# Substitutions in a minibinder against a putative response regulator

The binder covers a mostly helical surface of its target, where exposed nonpolar side chains lie among acidic ones, and reaches onto a neighbouring strand. The target is a putative two-component response regulator from the Rhizobium/Agrobacterium group, and the binder is a helical minibinder of 89 residues.

Target sequence: MQPQPQLLVVEDDGLIRLDLVDMVSDLGCFAYEASTADQAVKLLEDKNSITAILTDIDMPGAINGLGLANVAHRRWPHIKVVVISGRYNPAEGILPPGAIFLTKPVSQNSVEKALSDIGLFL

Starting binder: MSRRAEREARRRAERSLRELQEIFRQIDARGLRPLPGWSTDVDAIEAKLRRMVERQIRRDGAAADEAVVRRVEGELAEVIARMRREAAQ

Backbone model:
């Protein structure tokens, strides 16, 4: 039995989230959905099967996608994170180890490459 | 079949409807450019939206609720119709 990869898509814009979920579904992944970092953390606490997070950097609320990446790294260090951003900023040391940026515009090909780079596809 | 399971399915379908209605409002606000990187061809936009919405209904477990499905399809058709009128101007 070979389990389907399970990831968490975090995006506050409903249409963007729907598009991301559609992309990852076509890649054979199952996606949980969250519209805020708080919602994402609750799902991570409840679902032990999540192995990756795909989050937009820009979200309203107490923490953004970078904050979520760092919380996830601290609490679930085995979970890999892809942070979607309009600009790349690695020199500031914001991403936790093993996380990567995915630069906009996002396509199915760029999402597939990012998920492969973090090791989601064995 | 359990009445509890039926109530849960109905609640999921209603949540799915409300979430999609909000997405439709967001598409209306964006007009002919729903997202960066999408085609600007209205036929291609329609095909993509219909596929994405249909998938979401199935994922939410709402596909068996025919009233919700008809409501979603009708409202999406209205959004697409407005988009096509804008494209024709």
């Amino acid at each position: 039995m070979q389990p389907q990869p399970q990831l968490l898509v975090v995006e506050d814009d409903g249409l963007i989230r729907l598009d991301l979920v559609d992309m990852v579904s076509d890649l054979g992944c199952f996606a949980y959905e969250a519209s805020t970092a708080d919602q994402a953390v609750k799902l991570l606490e409840d679902k032990n099967s999540i192995t990756a997070i795909l989050t937009d950097i820009d979200m309203p609320g107490a923490i953004n996608g970078l904050g979520l990446a760092n919380v996830a790294h601290r609490r679930w260090p085995h979970i890999k994170v892809v942070v979607i951003s309009g600009r790349y900023n690695p020199a500031e040391g914001i991403l936790p180890p093993g996380a990567i940026f995915l630069t906009k515009p996002v396509s199915q090909n760029s999402v597939e490459k990012a998920l492969s780079d973090i090791g989601l596809f064995l | 079949m359990s009445r509890r399971a039926e109530r849960e399915a109905r609640r999921r379908a209603e949540r799915s409807l409300r979430e999609l209605q909000e997405i439709f409002r967001q598409i209306d606000a964006r007009g002919l450019r729903p997202l960066p990187g999408w085609s600007t061809d209205v036929d291609a936009i329609e095909a993509k939206l219909r596929r994405m919405v249909e998938r979401q209904i199935r994922r939410d477990g709402a596909a068996a609720d025919e009233a919700v499905v008809r409501r979603v399809e009708g409202e999406l058709a209205e959004v697409i119709a407005r988009m096509r009128r804008e494209a024709a101007q």

Every structure and binding outcome here is computed, not measured. Each design makes substitutions in the running best, which at first is the starting binder.

## 1. Lys48Ala

Should I expect Lys48Ala to leave binding intact, or change it?

Result: Expect a large change for the worse. In binder helix 2, Lys48 forms a salt bridge with target Asp19. Alanine has neither the charge nor the reach, and the variant cannot be placed reliably on the target, suggesting that this pairing anchors the binder.

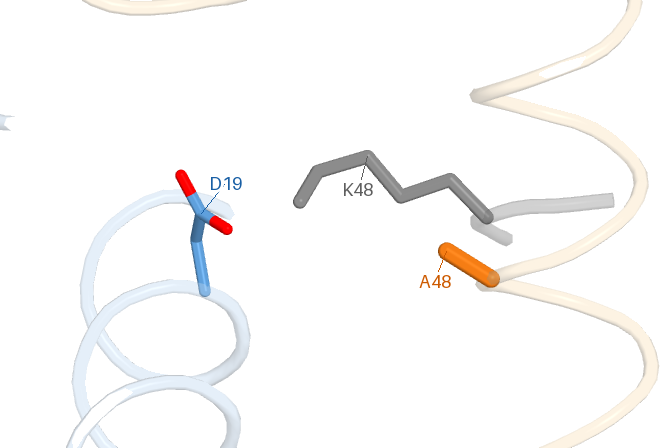
Lys48Ala is overlaid on the earlier pose beside target Asp19, with the old side chain gray, the new one orange and the target residue blue. The close-ups each come from a single predicted structure, whose polar contacts are dashed; the description keeps to bonds found in a majority of the models.

## 2. Leu49Trp

Is the Leu49Trp variant a stronger binder?

Result: No, it is predicted to bind about as well. Leu49 in binder helix 2 only grazes target Leu15, whereas tryptophan rests against it. Elsewhere, binder Ile23 loses its packing and Arg30 its salt bridge to target Asp13, which may cancel the gain. Leucine stays.

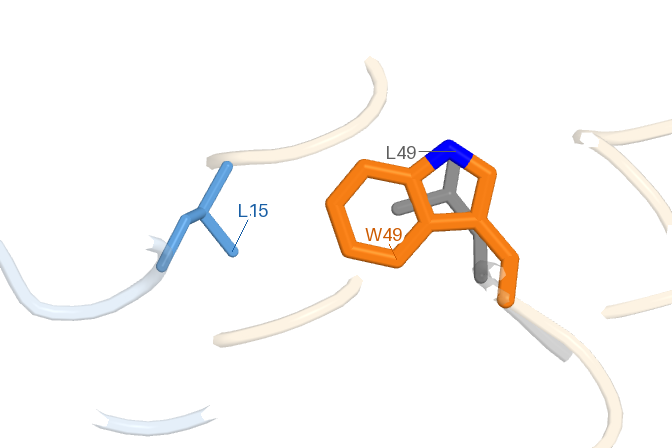
Leu49Trp is shown beside target Leu15.

## 3. Trp38Asp

How would you characterise the impact of Trp38Asp on the bound state?

Result: The modelled bound state is destabilised. Trp38, in the binder's loop, lies against target Leu15 and Asp19 and hydrogen-bonds to the latter. Aspartate gives up these contacts and puts a negative charge near Asp19, where repulsion is likely.

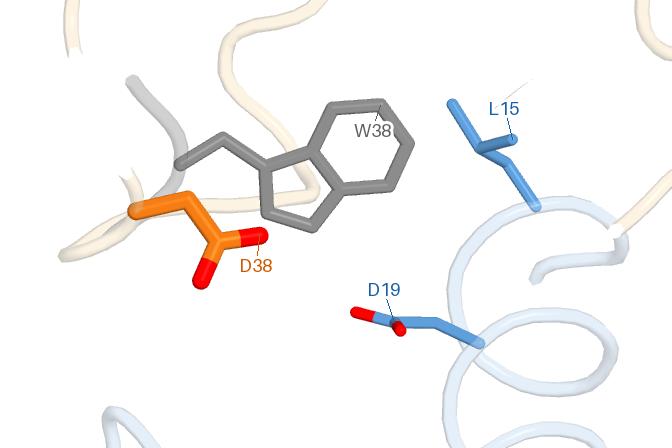
Trp38Asp is shown with target Leu15 and Asp19.

## 4. Leu35Phe/Arg51Asp

Is Leu35Phe/Arg51Asp a stronger binder than the running best?

Result: No, it is predicted to be far weaker, with no dependable bound arrangement. Binder loop residue Leu35 normally fits against target Leu15, Ile16 and Asp19, while Arg51 in binder helix 2 pairs with target Asp22. The bulkier ring, the reversed charge or both could be responsible.

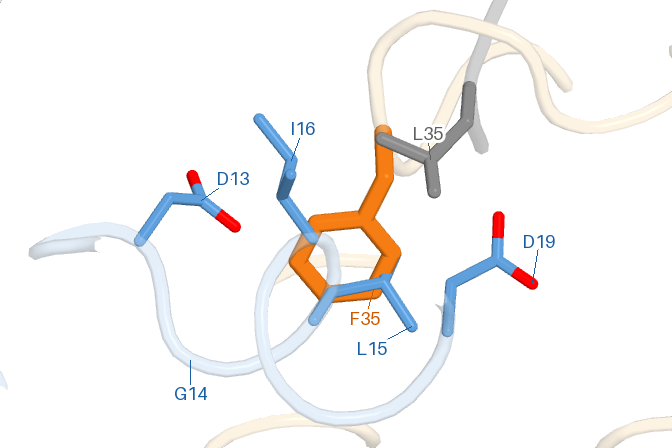
Leu35Phe is overlaid on the earlier pose near target Leu15, Ile16 and Asp19.

## 5. Arg30Val/Leu35Ile

Should I expect Arg30Val/Leu35Ile to change binding?

Result: Yes, predicted binding worsens. Valine in binder helix 1 cannot keep Arg30's salt bridge to target Asp13. Isoleucine, which branches nearer the backbone than leucine, holds target Leu15 but loses Ile16 and Asp19. A new bridge from binder Glu19 to target Arg17 apparently fails to compensate.

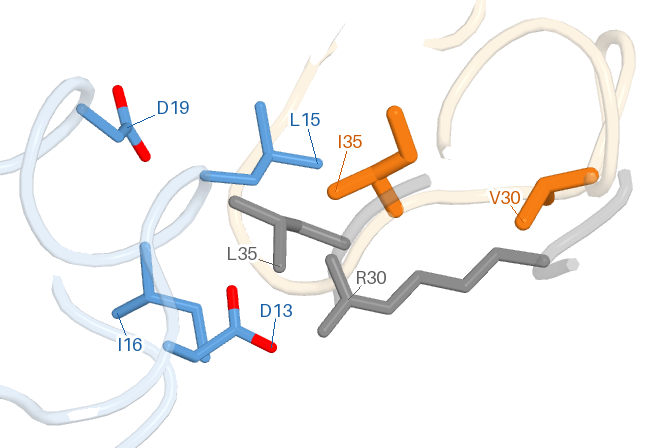
Arg30Val/Leu35Ile is shown with target Asp13, Leu15, Ile16 and Asp19.

## 6. Trp38Tyr/Arg55Tyr

Is the Trp38Tyr/Arg55Tyr variant a stronger binder?

Result: No, computed binding is much weaker, and the binder's placement becomes uncertain. Arg55 in binder helix 2 bridges target Asp22 and Asp26 using a charge that tyrosine lacks. In the loop, tyrosine remains aromatic but may not reproduce Trp38's fit. The two effects cannot be separated.

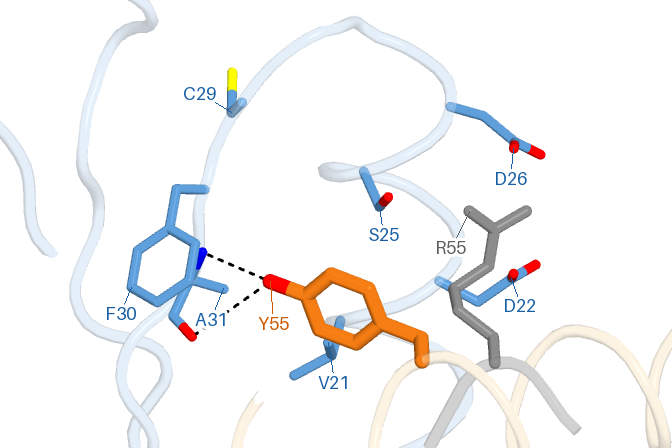
Arg55Tyr is shown near target Asp22, Ser25 and Asp26.

## 7. Arg30Tyr/Trp38His

What does Arg30Tyr/Trp38His do to the bound state?

Result: It greatly destabilises the predicted complex, and no convincing docking emerges. Tyrosine removes the charge facing target Asp13, and histidine offers target Leu15 a smaller, more polar ring than tryptophan. Either could contribute.

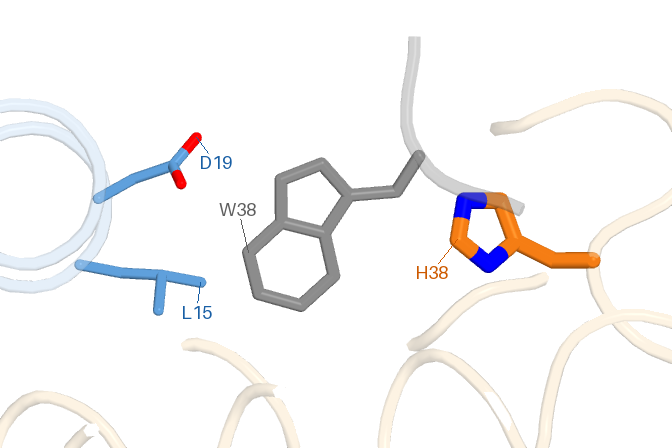
Trp38His is overlaid on the earlier pose beside target Leu15 and Asp19.

## 8. Arg33Glu/Gln56Lys

Does Arg33Glu/Gln56Lys bind more strongly than the running best?

Result: Yes, it is predicted to, and it becomes the running best. In binder helix 2, Lys56 keeps glutamine's packing against target Leu18 and turns a hydrogen bond with target Glu33 into a salt bridge. Nearby, binder Arg59 gains contact with target Phe30 but loses a hydrogen bond to the backbone of target Ala31.

The new charge pair is a plausible cause, since binder loop position 33 has no lasting target contact before or after, but neither substitution is tested alone.

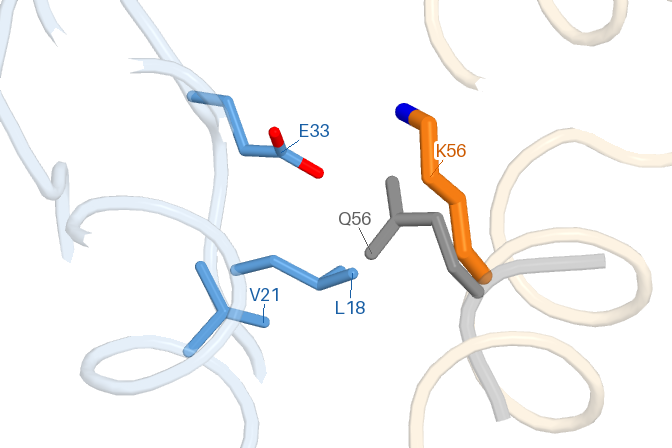
Gln56Lys is shown with target Leu18, Val21 and Glu33.

## 9. Gln26Glu/Trp38Asp

Should I expect Gln26Glu/Trp38Asp to leave binding intact?

Result: No, expect it to weaken. Glu26 in binder helix 1 makes a hydrogen bond to the backbone of target Gly14, but sits close to target Asp13. Binder Asp38 again trades tryptophan's contacts for a like charge beside target Asp19. Both acids seem poorly suited to this surface.

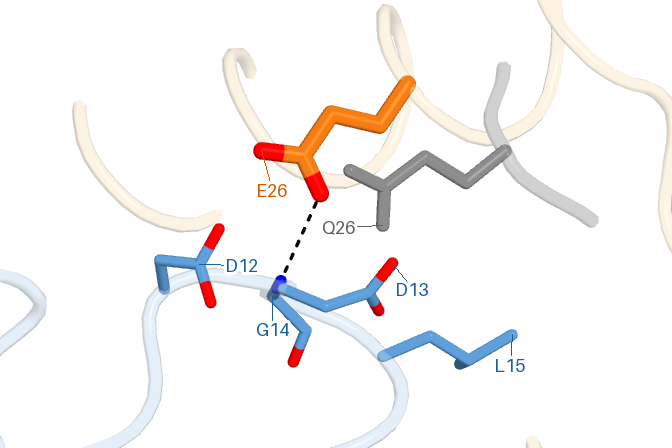
Gln26Glu is shown with target Asp12, Asp13, Gly14 and Leu15.

## 10. Leu32Phe/Val42Pro

Is the Leu32Phe/Val42Pro variant a stronger binder?

Result: Yes, modelled binding is stronger, and both substitutions carry forward. Binder loop residue Leu32 has no consistent target contact here, whereas phenylalanine reaches target Leu15, probably burying more nonpolar surface. Position 42 in binder helix 2 stays off the interface, though proline's rigidity could help indirectly.

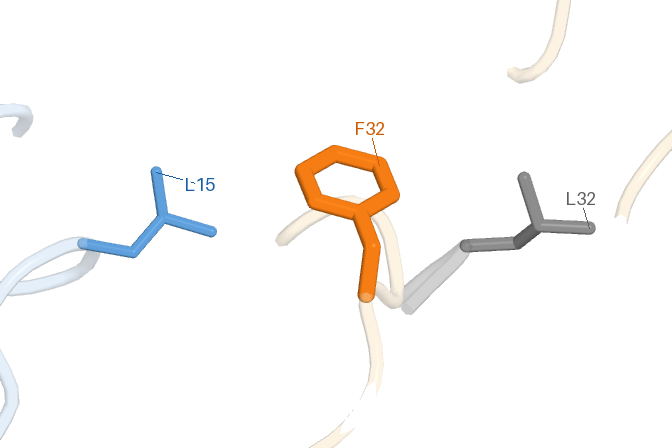
Leu32Phe is shown beside target Leu15, with the old binder overlaid on the new pose.

## 11. Phe32Ser/Leu35Val

How does Phe32Ser/Leu35Val affect the bound state?

Result: The computed bound state is destabilised. Small, polar serine loses the ring's contact with target Leu15. Valine only brushes target Leu15 and Ile16 and no longer reaches Asp19. Together, the shorter side chains probably leave this patch poorly covered.

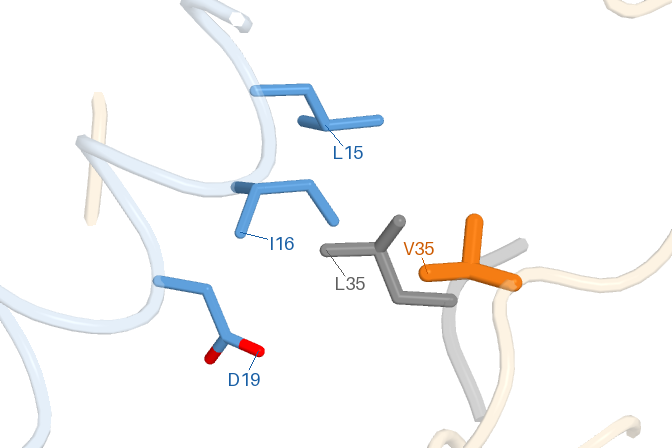
Leu35Val is shown with target Leu15, Ile16 and Asp19.

## 12. Phe32Leu/Trp38Asp

Is Phe32Leu/Trp38Asp a stronger binder than the running best?

Result: No, it is predicted to be weaker. This time binder Leu32 does reach target Leu15, but binder Asp38 keeps none of tryptophan's contacts. Given design 3, losing tryptophan is the likelier cause.

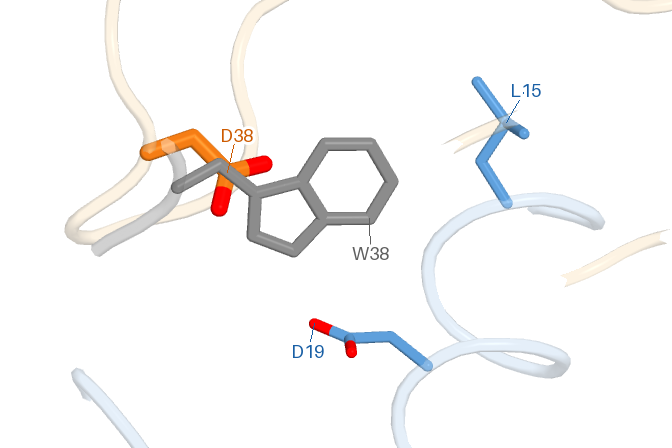
Trp38Asp is shown near target Leu15 and Asp19.

## 13. Arg51Trp/Lys56Tyr

Should I expect Arg51Trp/Lys56Tyr to preserve binding, or alter it?

Result: Expect it to alter binding for the worse. Binder Trp51 loses arginine's salt bridge to target Asp22 and finds no stable partner. Binder Tyr56 lies against target Leu18, Val21 and Glu33, but replaces lysine's salt bridge with a hydrogen bond. The added packing seems not to repay the lost charges.

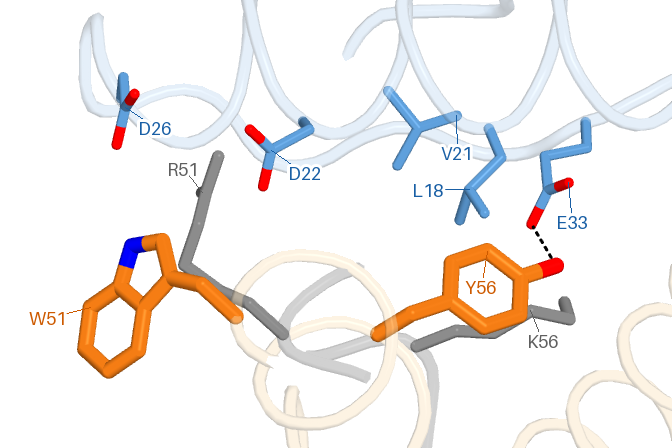
Arg51Trp/Lys56Tyr is shown with target Leu18, Val21, Asp22, Asp26 and Glu33.

## 14. Leu49Phe

Is the Leu49Phe variant a stronger binder?

Result: No, predicted binding is about the same, so leucine stays. Like tryptophan in design 2, phenylalanine makes fuller contact with target Leu15 without a clear benefit. Extra bulk at binder position 49 appears tolerated but unnecessary.

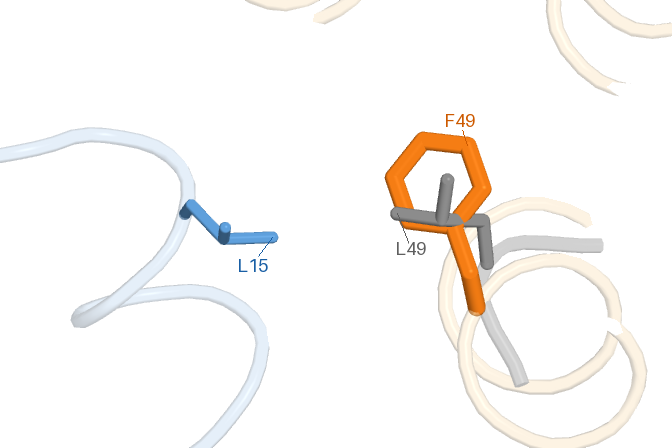
Leu49Phe is shown beside target Leu15.

## 15. Arg58Ile

How would you characterise the impact of Arg58Ile on the bound state?

Result: The modelled bound state is stabilised, making this the running best. Neither arginine nor isoleucine at this site in binder helix 2 holds a contact with the target, so the contacts do not explain the gain.

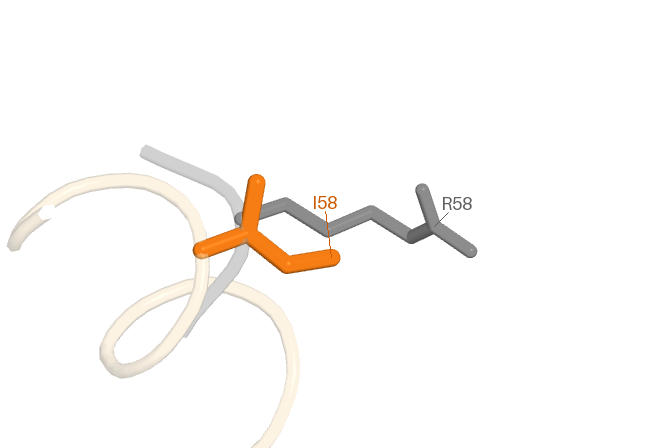
Arg58Ile is shown with no target residue close enough to draw.

## 16. Ile27Gly/Arg55Ala

Does Ile27Gly/Arg55Ala bind more strongly than the running best?

Result: No, computed binding is weaker. Glycine removes Ile27's packing against target Leu15 and may loosen binder helix 1. Alanine removes Arg55's salt bridges to target Asp22 and Asp26. Either loss could matter.

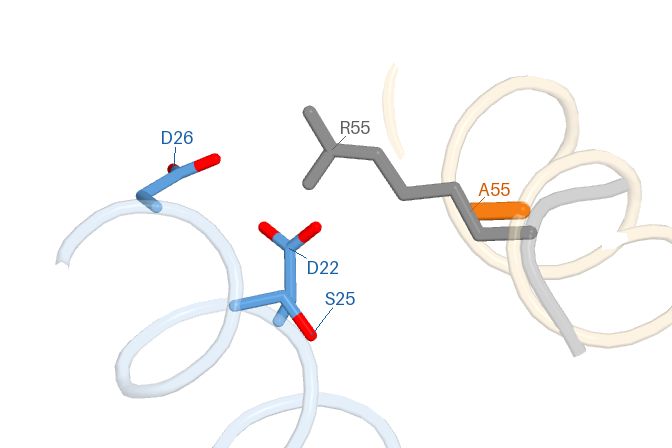
Arg55Ala is shown with target Asp22, Ser25 and Asp26.

## 17. Leu35Phe/Trp38Ala

Should I expect Leu35Phe/Trp38Ala to leave binding intact, or change it?

Result: Expect much weaker binding. Binder Phe35 touches target Leu15 and Asp19 but misses Ile16, while alanine supplies neither Trp38's packing nor its hydrogen bond. Binder Lys48 also loses a salt bridge to target Asp22 present in the running best. The new ring apparently cannot stand in for the missing one.

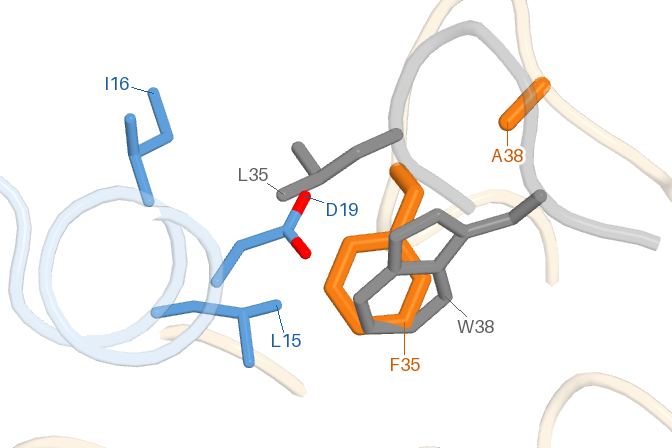
Leu35Phe/Trp38Ala is shown with target Leu15, Ile16 and Asp19.

## 18. Leu35His/Pro36Ala

Is the Leu35His/Pro36Ala variant a stronger binder?

Result: No, it is predicted to be weaker. Binder His35 gains a hydrogen bond to target Asp19 but gives up Leu15 and Ile16, probably a poor trade on a nonpolar patch. Binder Ala36 skims target Pro105 just as proline does, though it may make the loop more flexible.

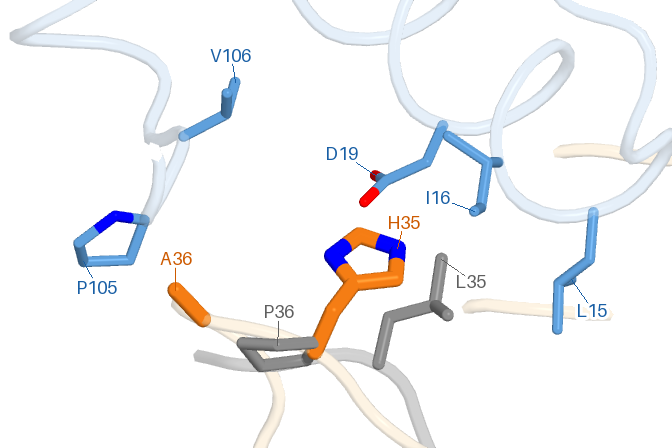
Leu35His/Pro36Ala is shown near target Leu15, Ile16, Asp19 and Pro105.

## 19. Trp38Asp/Glu78Lys

What does Trp38Asp/Glu78Lys do to the bound state?

Result: The predicted bound state is strongly destabilised. Aspartate again forfeits tryptophan's contacts, and binder Lys48 loses its bridge to target Asp22. Position 78 in binder helix 3 does not engage the target with either side chain, so its share in the drop is unclear.

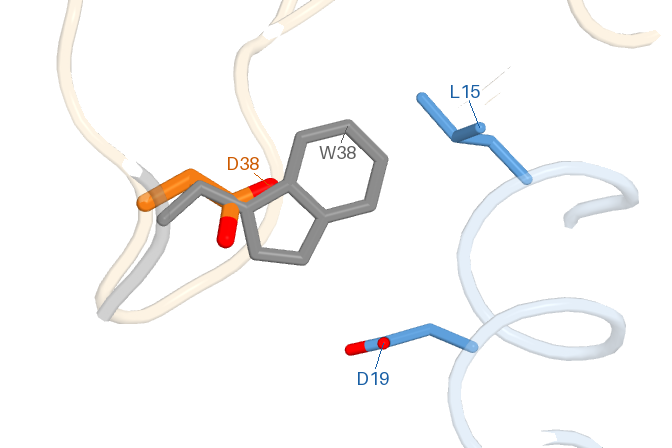
Trp38Asp is shown beside target Leu15 and Asp19.

## What does this target want from a binder?

The overall best is design 15, which carries Leu32Phe/Arg33Glu/Val42Pro/Gln56Lys/Arg58Ile. It is predicted to bind far better than the starting binder, and its interface is modelled with confidence.

Final binder: MSRRAEREARRRAERSLRELQEIFRQIDARGFEPLPGWSTDPDAIEAKLRRMVERKIIRDGAAADEAVVRRVEGELAEVIARMRREAAQ

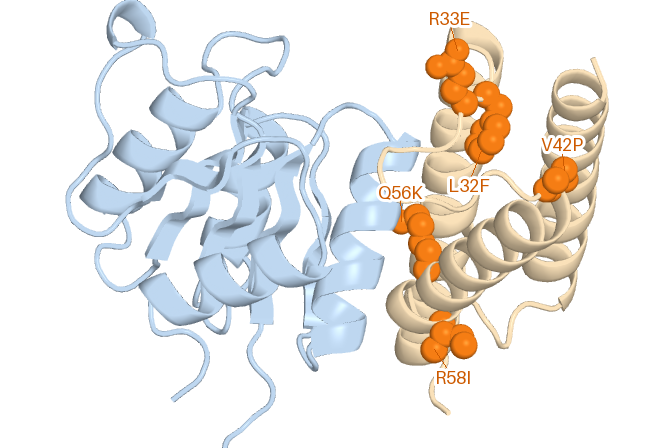
The final complex shows the target in pale blue and the binder in pale orange, with side chains that differ from the start as orange spheres.

The predictions favour nonpolar cover around target Leu15, supplied by binder Ile27, Phe32, Leu35 and Trp38. Tryptophan combines broad packing with a hydrogen bond to target Asp19, and every design replacing it fares worse. Leucine's shape also seems preferred at binder position 35, although its replacements always accompany another substitution. Binder Ile23 and Met52 extend the packing to target Leu18.

They also favour long, positively charged side chains opposite the target's acids. Binder Arg30 meets target Asp13, binder Lys48 meets target Asp19 and Asp22, binder Arg55 meets target Asp22 and Asp26, and binder Lys56 and Arg59 meet target Glu33. Of these, only Lys48 is tested alone, and replacing it with alanine carries a large predicted cost.

Larger rings at binder position 49 bring no clear predicted gain. The changes the predictions suggest avoiding are removing the interface's positive charges, placing acids beside the target's aspartates, and putting small or polar side chains in place of those that cover target Leu15.